# Reading a minibinder's interface with an FMN reductase-like protein

The target is an NADPH-dependent FMN reductase-like domain-containing protein from Pseudomonadota: MKKIVAFTGSNNSQSIHSLLVQALANQATQTEVNTIDLNDFELPMYGLDVEGQGIPENAHKLRATLNEYDAIIIASPEHNGSMPAFLKNAIDWLSRVAPQGTSFFGDTKKPVLLVSTSPGANGGATNIKTMAELMPWWGGDVKGTYSLGGFYDKFQDGEFDPATSAELSELMASFEHAIN

The starting design is a helical minibinder of 94 residues: DELQRRARRRAEYFLRQLRKETGDERVILVIGRAAVLLIRQIEDEATRRRYLEELLDALSPKNEAFRELARRLRDENLTPEQIYAIFDRLARQH

A model of the two together, with the target as the first chain:
Amino acid sequence: MKKIVAFTGSNNSQSIHSLLVQALANQATQTEVNTIDLNDFELPMYGLDVEGQGIPENAHKLRATLNEYDAIIIASPEHNGSMPAFLKNAIDWLSRVAPQGTSFFGDTKKPVLLVSTSPGANGGATNIKTMAELMPWWGGDVKGTYSLGGFYDKFQDGEFDPATSAELSELMASFEHAIN
Amino acid sequence: DELQRRARRRAEYFLRQLRKETGDERVILVIGRAAVLLIRQIEDEATRRRYLEELLDALSPKNEAFRELARRLRDENLTPEQIYAIFDRLARQH
């Protein structure tokens, strides 16, 4: 059985992206989905001076954790048309611990599902486009994207409405199929 | 096994939602498409046939168009894959 690791690109403990990750994990019928919290892998702001004093152990631990999985789901808010600085900083450190000829996410190129949501209509679409363009350079193979606008109109009482849940179920099934 | 139990639980969820849904035709089609997708994953043929019949029974009372769709799908004795393709096409047309 293939294993998927899912995480948010947000360092906010109350992120609506955590709810999107949970909903996708609940739709899984062909894979095991494990969620991690990037806050458990504290990393200083990347810079040459910091790197010169030693690569943080958490950079190695994060890459080793990602390497245990066959595929990745990233649920990332949009910050100023792109990904959060928090997420980009993790990517920058992963680039420094990845051996030549490997992915930032492990020994081989990694299938990736990129998802975003927002209270407004955009749903983080600009960030998803940006991340999808960059992902191949990082050793990620984007198998699907999804942007959900109007989050609070569609998520109430602890769950997404049936139509949105159907969209998430199909997105997840497509991703599960792509990695098998 | 566990994967088959998950597929059945998710299919049953969407079948329940389909029975309740009174919204526009696109919403009904999207929920129905998700149900068929999950039914396709069920290995036990008798269970697949039962769930497909439940799906068609849920469509019949929605309106005349869905009653005719359910009748046609039943008469043609289509596979879950063929039924999925029909729902997918109809949902995209809306």

The site has two parts. One runs from a target helix bearing Gln27 into a loop bearing Thr29, Gln30 and Thr31, with Met1 nearby. The other is a helix running from Pro162 to Ala173. The binder meets them mainly with its first two helices.

All structures and binding outcomes here are computed, and none has been measured. Each trial modifies the running best, initially the starting design, and is compared with it.

## The first helix and the Thr29 loop

The binder's Leu3 rests against the target's Met1 and Gln30. Does Leu3→Val enhance predicted binding? Yes, it does, and the replacement is carried forward. Val3 keeps the Gln30 contact and gives up Met1. A compact nonpolar side chain may fit beside the loop more easily, though the contacts alone do not explain the gain.

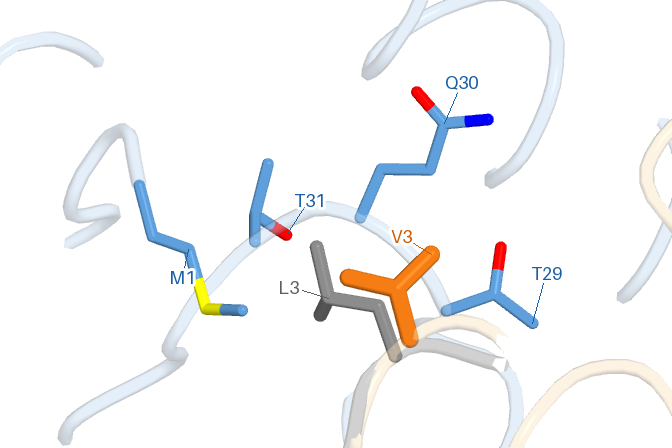
Leu3→Val beside the target's Met1, Thr29, Gln30 and Thr31, with the old side chain gray, the new one orange and target residues blue. Each close-up shows one of several predicted models, with close polar atoms joined by dashes; the text follows the consensus of the predictions, so the two can differ.

One turn along, the binder's Ala7 only grazes the target's Thr29. Does Ala7→Val undermine what the running best already does well? No, the prediction is that it builds on it, so Val7 stays. Valine packs against Thr29, probably filling space that alanine leaves open. The binder's Arg6 also reaches the target's Met1. The gain comes even though the binder's Leu37 leaves Ala173 and its Gln41 loses a hydrogen bond to Thr29.

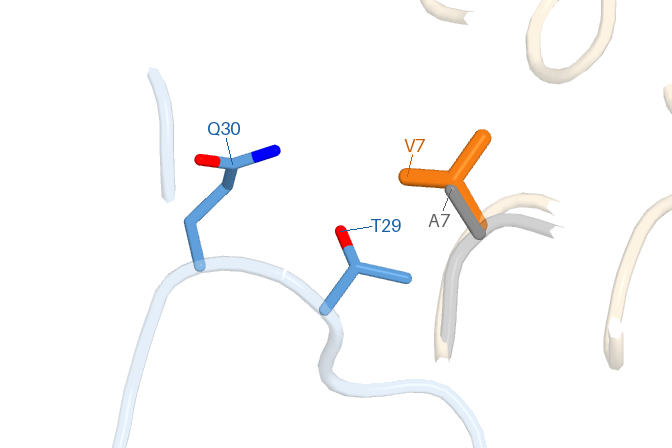
Ala7→Val with the target's Thr29 and Gln30.

The binder's Arg6 now lies against the target's Met1 and Thr29, hydrogen bonds to the Thr31 backbone and forms a salt bridge with Glu32. Is it correct to say that Arg6→Met outperforms the running best? No, it is predicted to underperform by a wide margin. Met6 merely brushes Ala28, and the binder's Val3 comes away from Gln30. New hydrogen bonds from the binder's Arg10 to Ser169 and the Gln27 backbone do not compensate. Methionine is long and flexible but lacks arginine's charged, hydrogen-donating tip, which likely anchors this end of the helix.

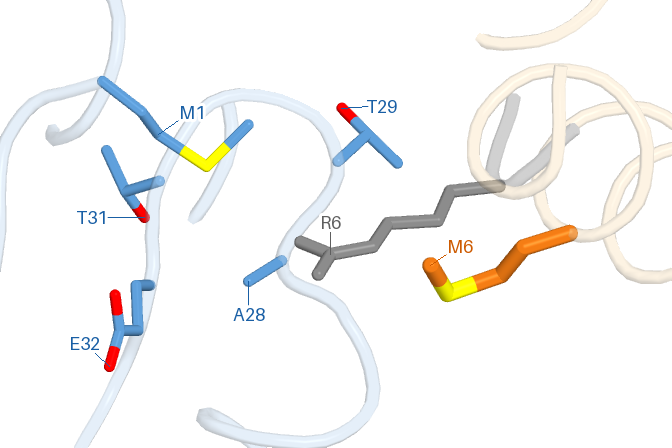
Arg6→Met with the target's Met1, Ala28, Thr29, Thr31 and Glu32.

## Polar contacts at Glu170 and Glu32

From the binder's fifth helix, Tyr84 hydrogen bonds to the target's Glu170. Would Tyr84→Phe help or hurt the modelled interaction? Neither, really, and the running best keeps its tyrosine. Without the hydroxyl, Phe84 has no lasting contact with the target. The bond seems to add little, perhaps because water can satisfy an exposed glutamate just as well.

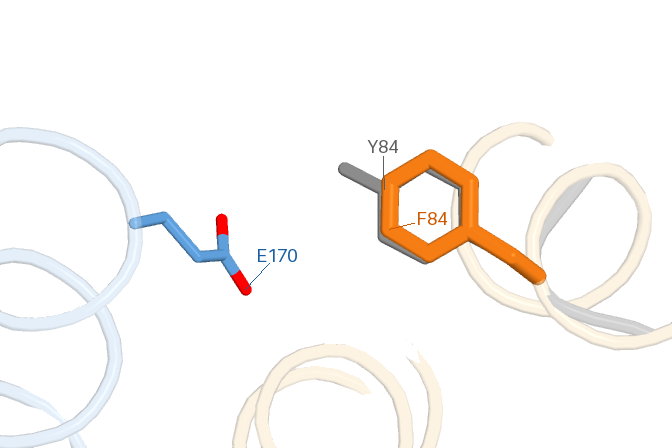
Tyr84→Phe with the target's Glu170.

Return to the binder's Arg6, with its contacts to the target's Met1, Thr29, Thr31 and Glu32. Does Arg6→Glu enhance binding? No, it sharply reduces predicted binding. Glu6 only skims Asn26, Ala28 and Thr29, and the binder's Val3 again loses Gln30. Glutamate cannot donate the backbone hydrogen bond and may be repelled by Glu32. Since neutral methionine also fares badly, the loss of arginine's interactions is the likelier common cause.

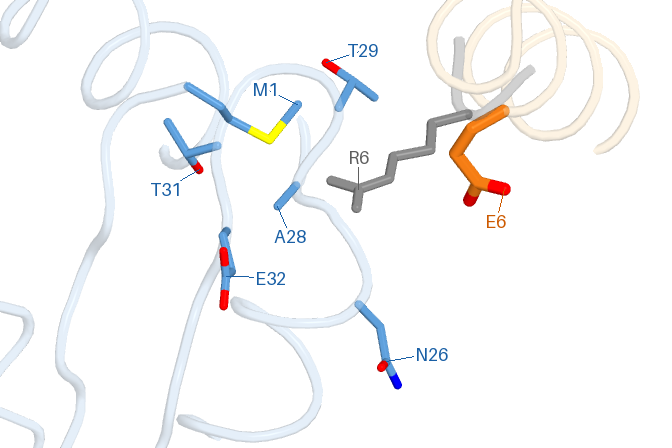
Arg6→Glu with the target's Met1, Asn26, Ala28, Thr29, Thr31 and Glu32.

## Packing along the target helix and loop

The binder's Val7 sits against the target's Thr29, and its Ala34, in the second helix, against Ala166. Does Val7→Ser/Ala34→Ser undermine the running best? Yes, the computed binding is weaker. Ser7 hardly reaches Thr29, while Ser34 stays against Ala166 and hydrogen bonds to its backbone and to Glu170. The binder's Gln41 regains its bond to Thr29 too. Lost packing at position 7 would fit the earlier advantage of valine over alanine, but the two replacements cannot be judged separately.

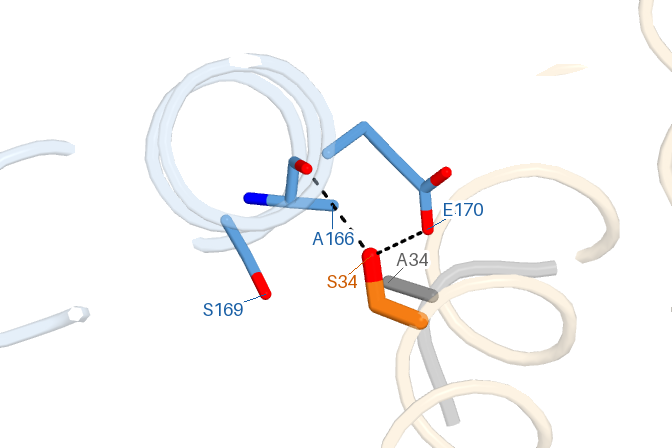
Ala34→Ser with the target's Ala166, Ser169 and Glu170.

The binder's Phe14 covers the target's Ser165, Ala166 and Ser169, while its Leu37 leans on Glu170. Is it correct to say that Phe14→Tyr/Leu37→Ile beats the running best? No, it falls far behind in predicted binding. Tyr14 keeps the ring's contacts and adds hydrogen bonds to Gln27 and the Ser165 backbone. Ile37 still touches Glu170, though the binder's Tyr84 loses its bond there. The contacts do not account for so large a drop. The hydroxyl may be costly to bury, or isoleucine's branch near the backbone may sit awkwardly.

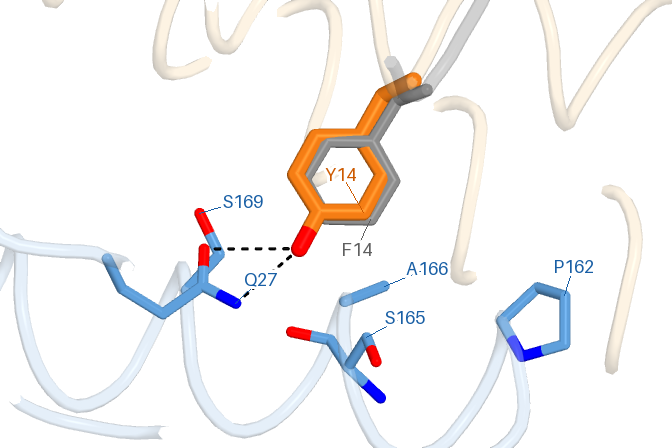
Phe14→Tyr with the target's Gln27, Pro162, Ser165, Ala166 and Ser169.

The binder's Leu37 and Tyr84 both meet the target's Glu170, one by packing and one through a hydrogen bond. Would Leu37→Thr/Tyr84→Phe help or hurt? It is predicted to hurt. Thr37 stays against Glu170 and hydrogen bonds to it, Phe84 loses steady contact, and the binder's Val30 settles against Ala163. Because Tyr84→Phe alone changes little, suspicion falls on threonine. Leucine's larger nonpolar surface may be worth more than another bond to this glutamate.

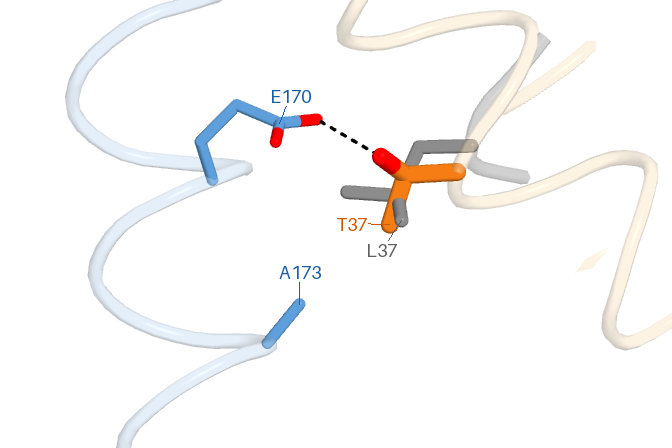
Leu37→Thr with the target's Glu170 and Ala173.

At the loop, the binder's Val3 nestles against the target's Gln30. Does Val3→Gln enhance predicted binding? No, it reduces it. Gln3 still contacts Gln30 but gains no hydrogen bond, and the binder's Arg6 slips off Met1. Leucine and glutamine are both longer than valine and both do less well, which suggests that this spot suits a short side chain.

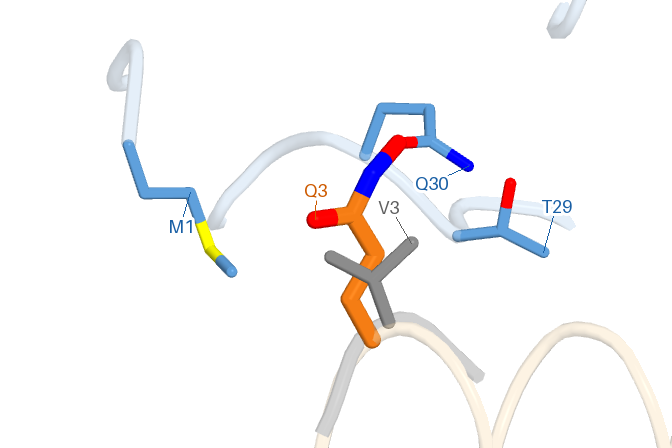
Val3→Gln with the target's Met1, Thr29 and Gln30.

The binder's Phe14 lies across the target's Ser165, Ala166 and Ser169, and its Arg33 rests on Glu170 and forms a salt bridge with it. Does Phe14→Tyr/Arg33→Tyr undermine the running best? Yes, and severely, according to the prediction. Tyr14 again adds bonds to Gln27 and the Ser165 backbone. Tyr33 stays against Glu170 but cannot form the salt bridge, and the binder's Tyr84 loses its bond to that residue. Both designs containing Tyr14 drop steeply, which makes it suspect, but it is never tested alone and the missing charge pair could matter as much.

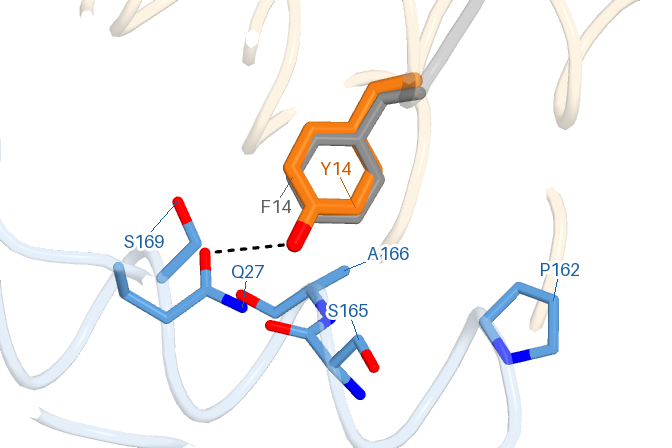
Phe14→Tyr with the target's Gln27, Pro162, Ser165, Ala166 and Ser169.

The binder's Val3 touches the target's Gln30, and its Gln17, farther along the same helix, touches Pro162. Is it correct to say that Val3→Ser/Gln17→Gly outperforms the running best? No, its modelled binding is much weaker. Ser3 hydrogen bonds to Gln30 and the Thr29 backbone, while Gly17 has no stable contact with the target. Serine gives up valine's nonpolar surface, and glycine both uncovers Pro162 and tends to loosen helices. Either replacement, or both, could be responsible.

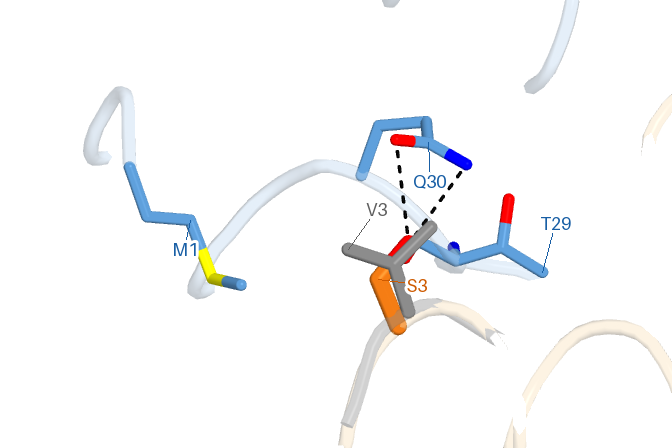
Val3→Ser with the target's Met1, Thr29 and Gln30.

## The rim around Ala163 and positions beyond it

The binder's Val30 lightly touches the target's Ala163, Ala166 and Glu170, while its Arg40 has no steady contact. Would Val30→Ile/Arg40→Gly help or hurt? It is predicted to help, and both replacements join the running best. Ile30 extends the light contact to Glu167, Gly40 stays clear of the target, and the binder's Tyr84 now also packs against Glu170. Isoleucine may fill the rim a little better, but these changes are subtle, and an indirect effect of glycine cannot be excluded.

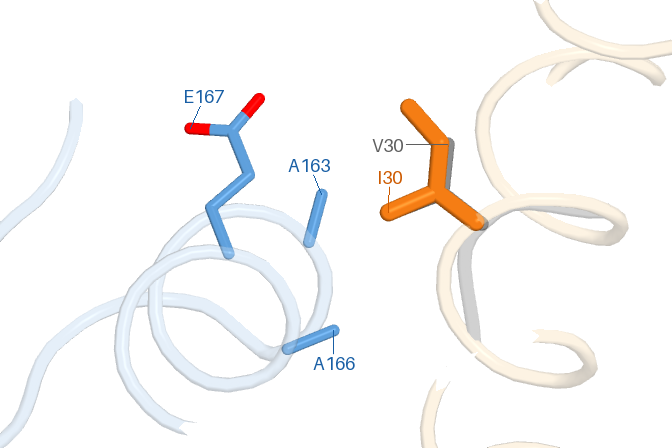
Val30→Ile with the target's Ala163, Ala166 and Glu167.

The binder's Glu12, in the first helix, makes no lasting contact with the target. Does Glu12→Asp enhance binding? No, predicted binding is essentially unaltered, and Glu12 remains. Asp12 is also out of contact. Shortening a side chain away from the interface while keeping its charge probably changes little that the target encounters.

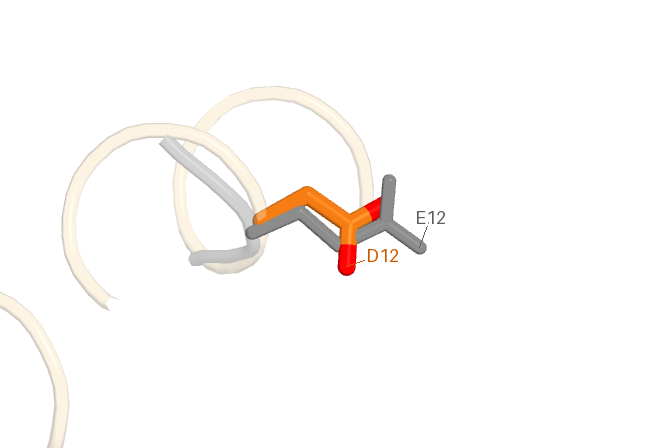
Glu12→Asp, with no target residue close enough to be drawn.

The binder's Ile30 brushes the target's Ala163, Ala166, Glu167 and Glu170. Does Ile30→Tyr undermine the running best? Yes, binding is expected to weaken. Tyr30 grazes only Ala166 and Glu170, although the binder's Val27 moves against Ala163. The ring is bigger yet reaches fewer target residues, so this rim seems better suited to a medium aliphatic side chain.

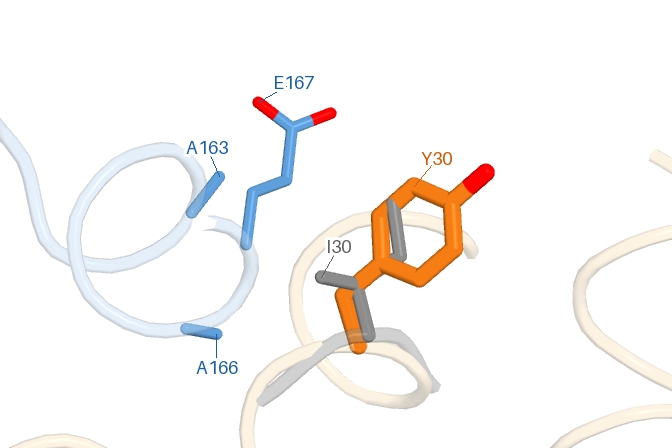
Ile30→Tyr with the target's Ala163, Ala166 and Glu167.

The binder's Val27 just reaches the target's Ala163, and its Ser60, in the third helix, has no steady contact. Is it correct to say that Val27→Ala/Ser60→Gly outperforms the running best? No, predicted performance is on par, and the pair is not kept. Ala27 still grazes Ala163, Gly60 remains away from the target, and the binder's Ile30 packs more firmly on Ala163. Both positions appear peripheral, though opposing effects could be cancelling.

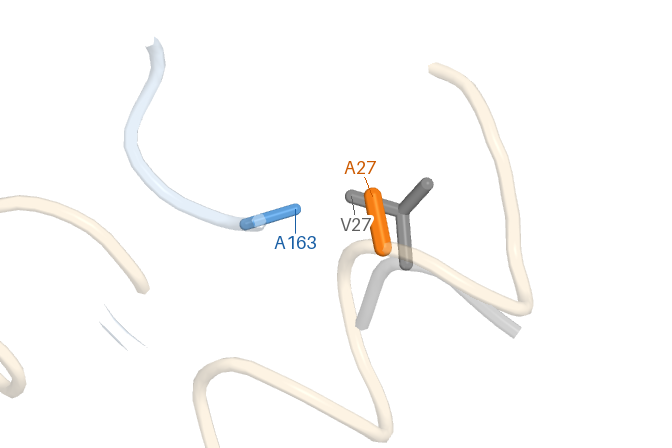
Val27→Ala with the target's Ala163.

## What this target wants

The best design overall carries Leu3→Val/Ala7→Val/Val30→Ile/Arg40→Gly. It is predicted to bind far better than the starting design, and its interface is modelled with confidence.

Its sequence is: DEVQRRVRRRAEYFLRQLRKETGDERVILIIGRAAVLLIGQIEDEATRRRYLEELLDALSPKNEAFRELARRLRDENLTPEQIYAIFDRLARQH

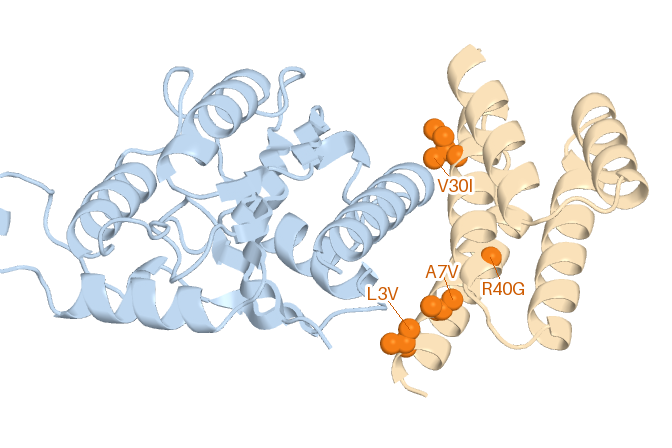
The final complex, with the target pale blue, the binder pale orange and side chains that differ from the start shown as orange spheres.

At the target's loop, the predictions favor compact nonpolar side chains on either side of an arginine: the binder's Val3 against Gln30, Val7 against Thr29, and Arg6 bonding to the Thr31 backbone. These preferences have the firmest support, since each rests on single replacements. Nearby, the binder's Arg10 contacts Gln27 and its Gln41 hydrogen bonds to Gln30, though neither is varied.

Along the target's helix, the predictions favor mostly nonpolar cover. The binder's Phe14 spans Ser165, Ala166 and Ser169, its Ala34 meets Ala166, and its Gln17 and Ile31 meet Pro162. At the target's Glu170, Leu37 supplies packing and Arg33 a positive charge, while the hydroxyl of Tyr84 appears optional. Evidence for positions 14, 17, 33, 34 and 37 comes only from paired replacements, and Ile31 is untested. At the rim, position 30 suits isoleucine better than tyrosine.

The predictions argue against removing Arg6, lengthening position 3 and, more tentatively, placing glycine at position 17. They also discourage adding hydroxyls at packed positions just to gain hydrogen bonds. Designs with Ser3, Tyr14, Ser34 or Thr37 all make new bonds to the target, yet each, with its accompanying replacement, is predicted to bind less well.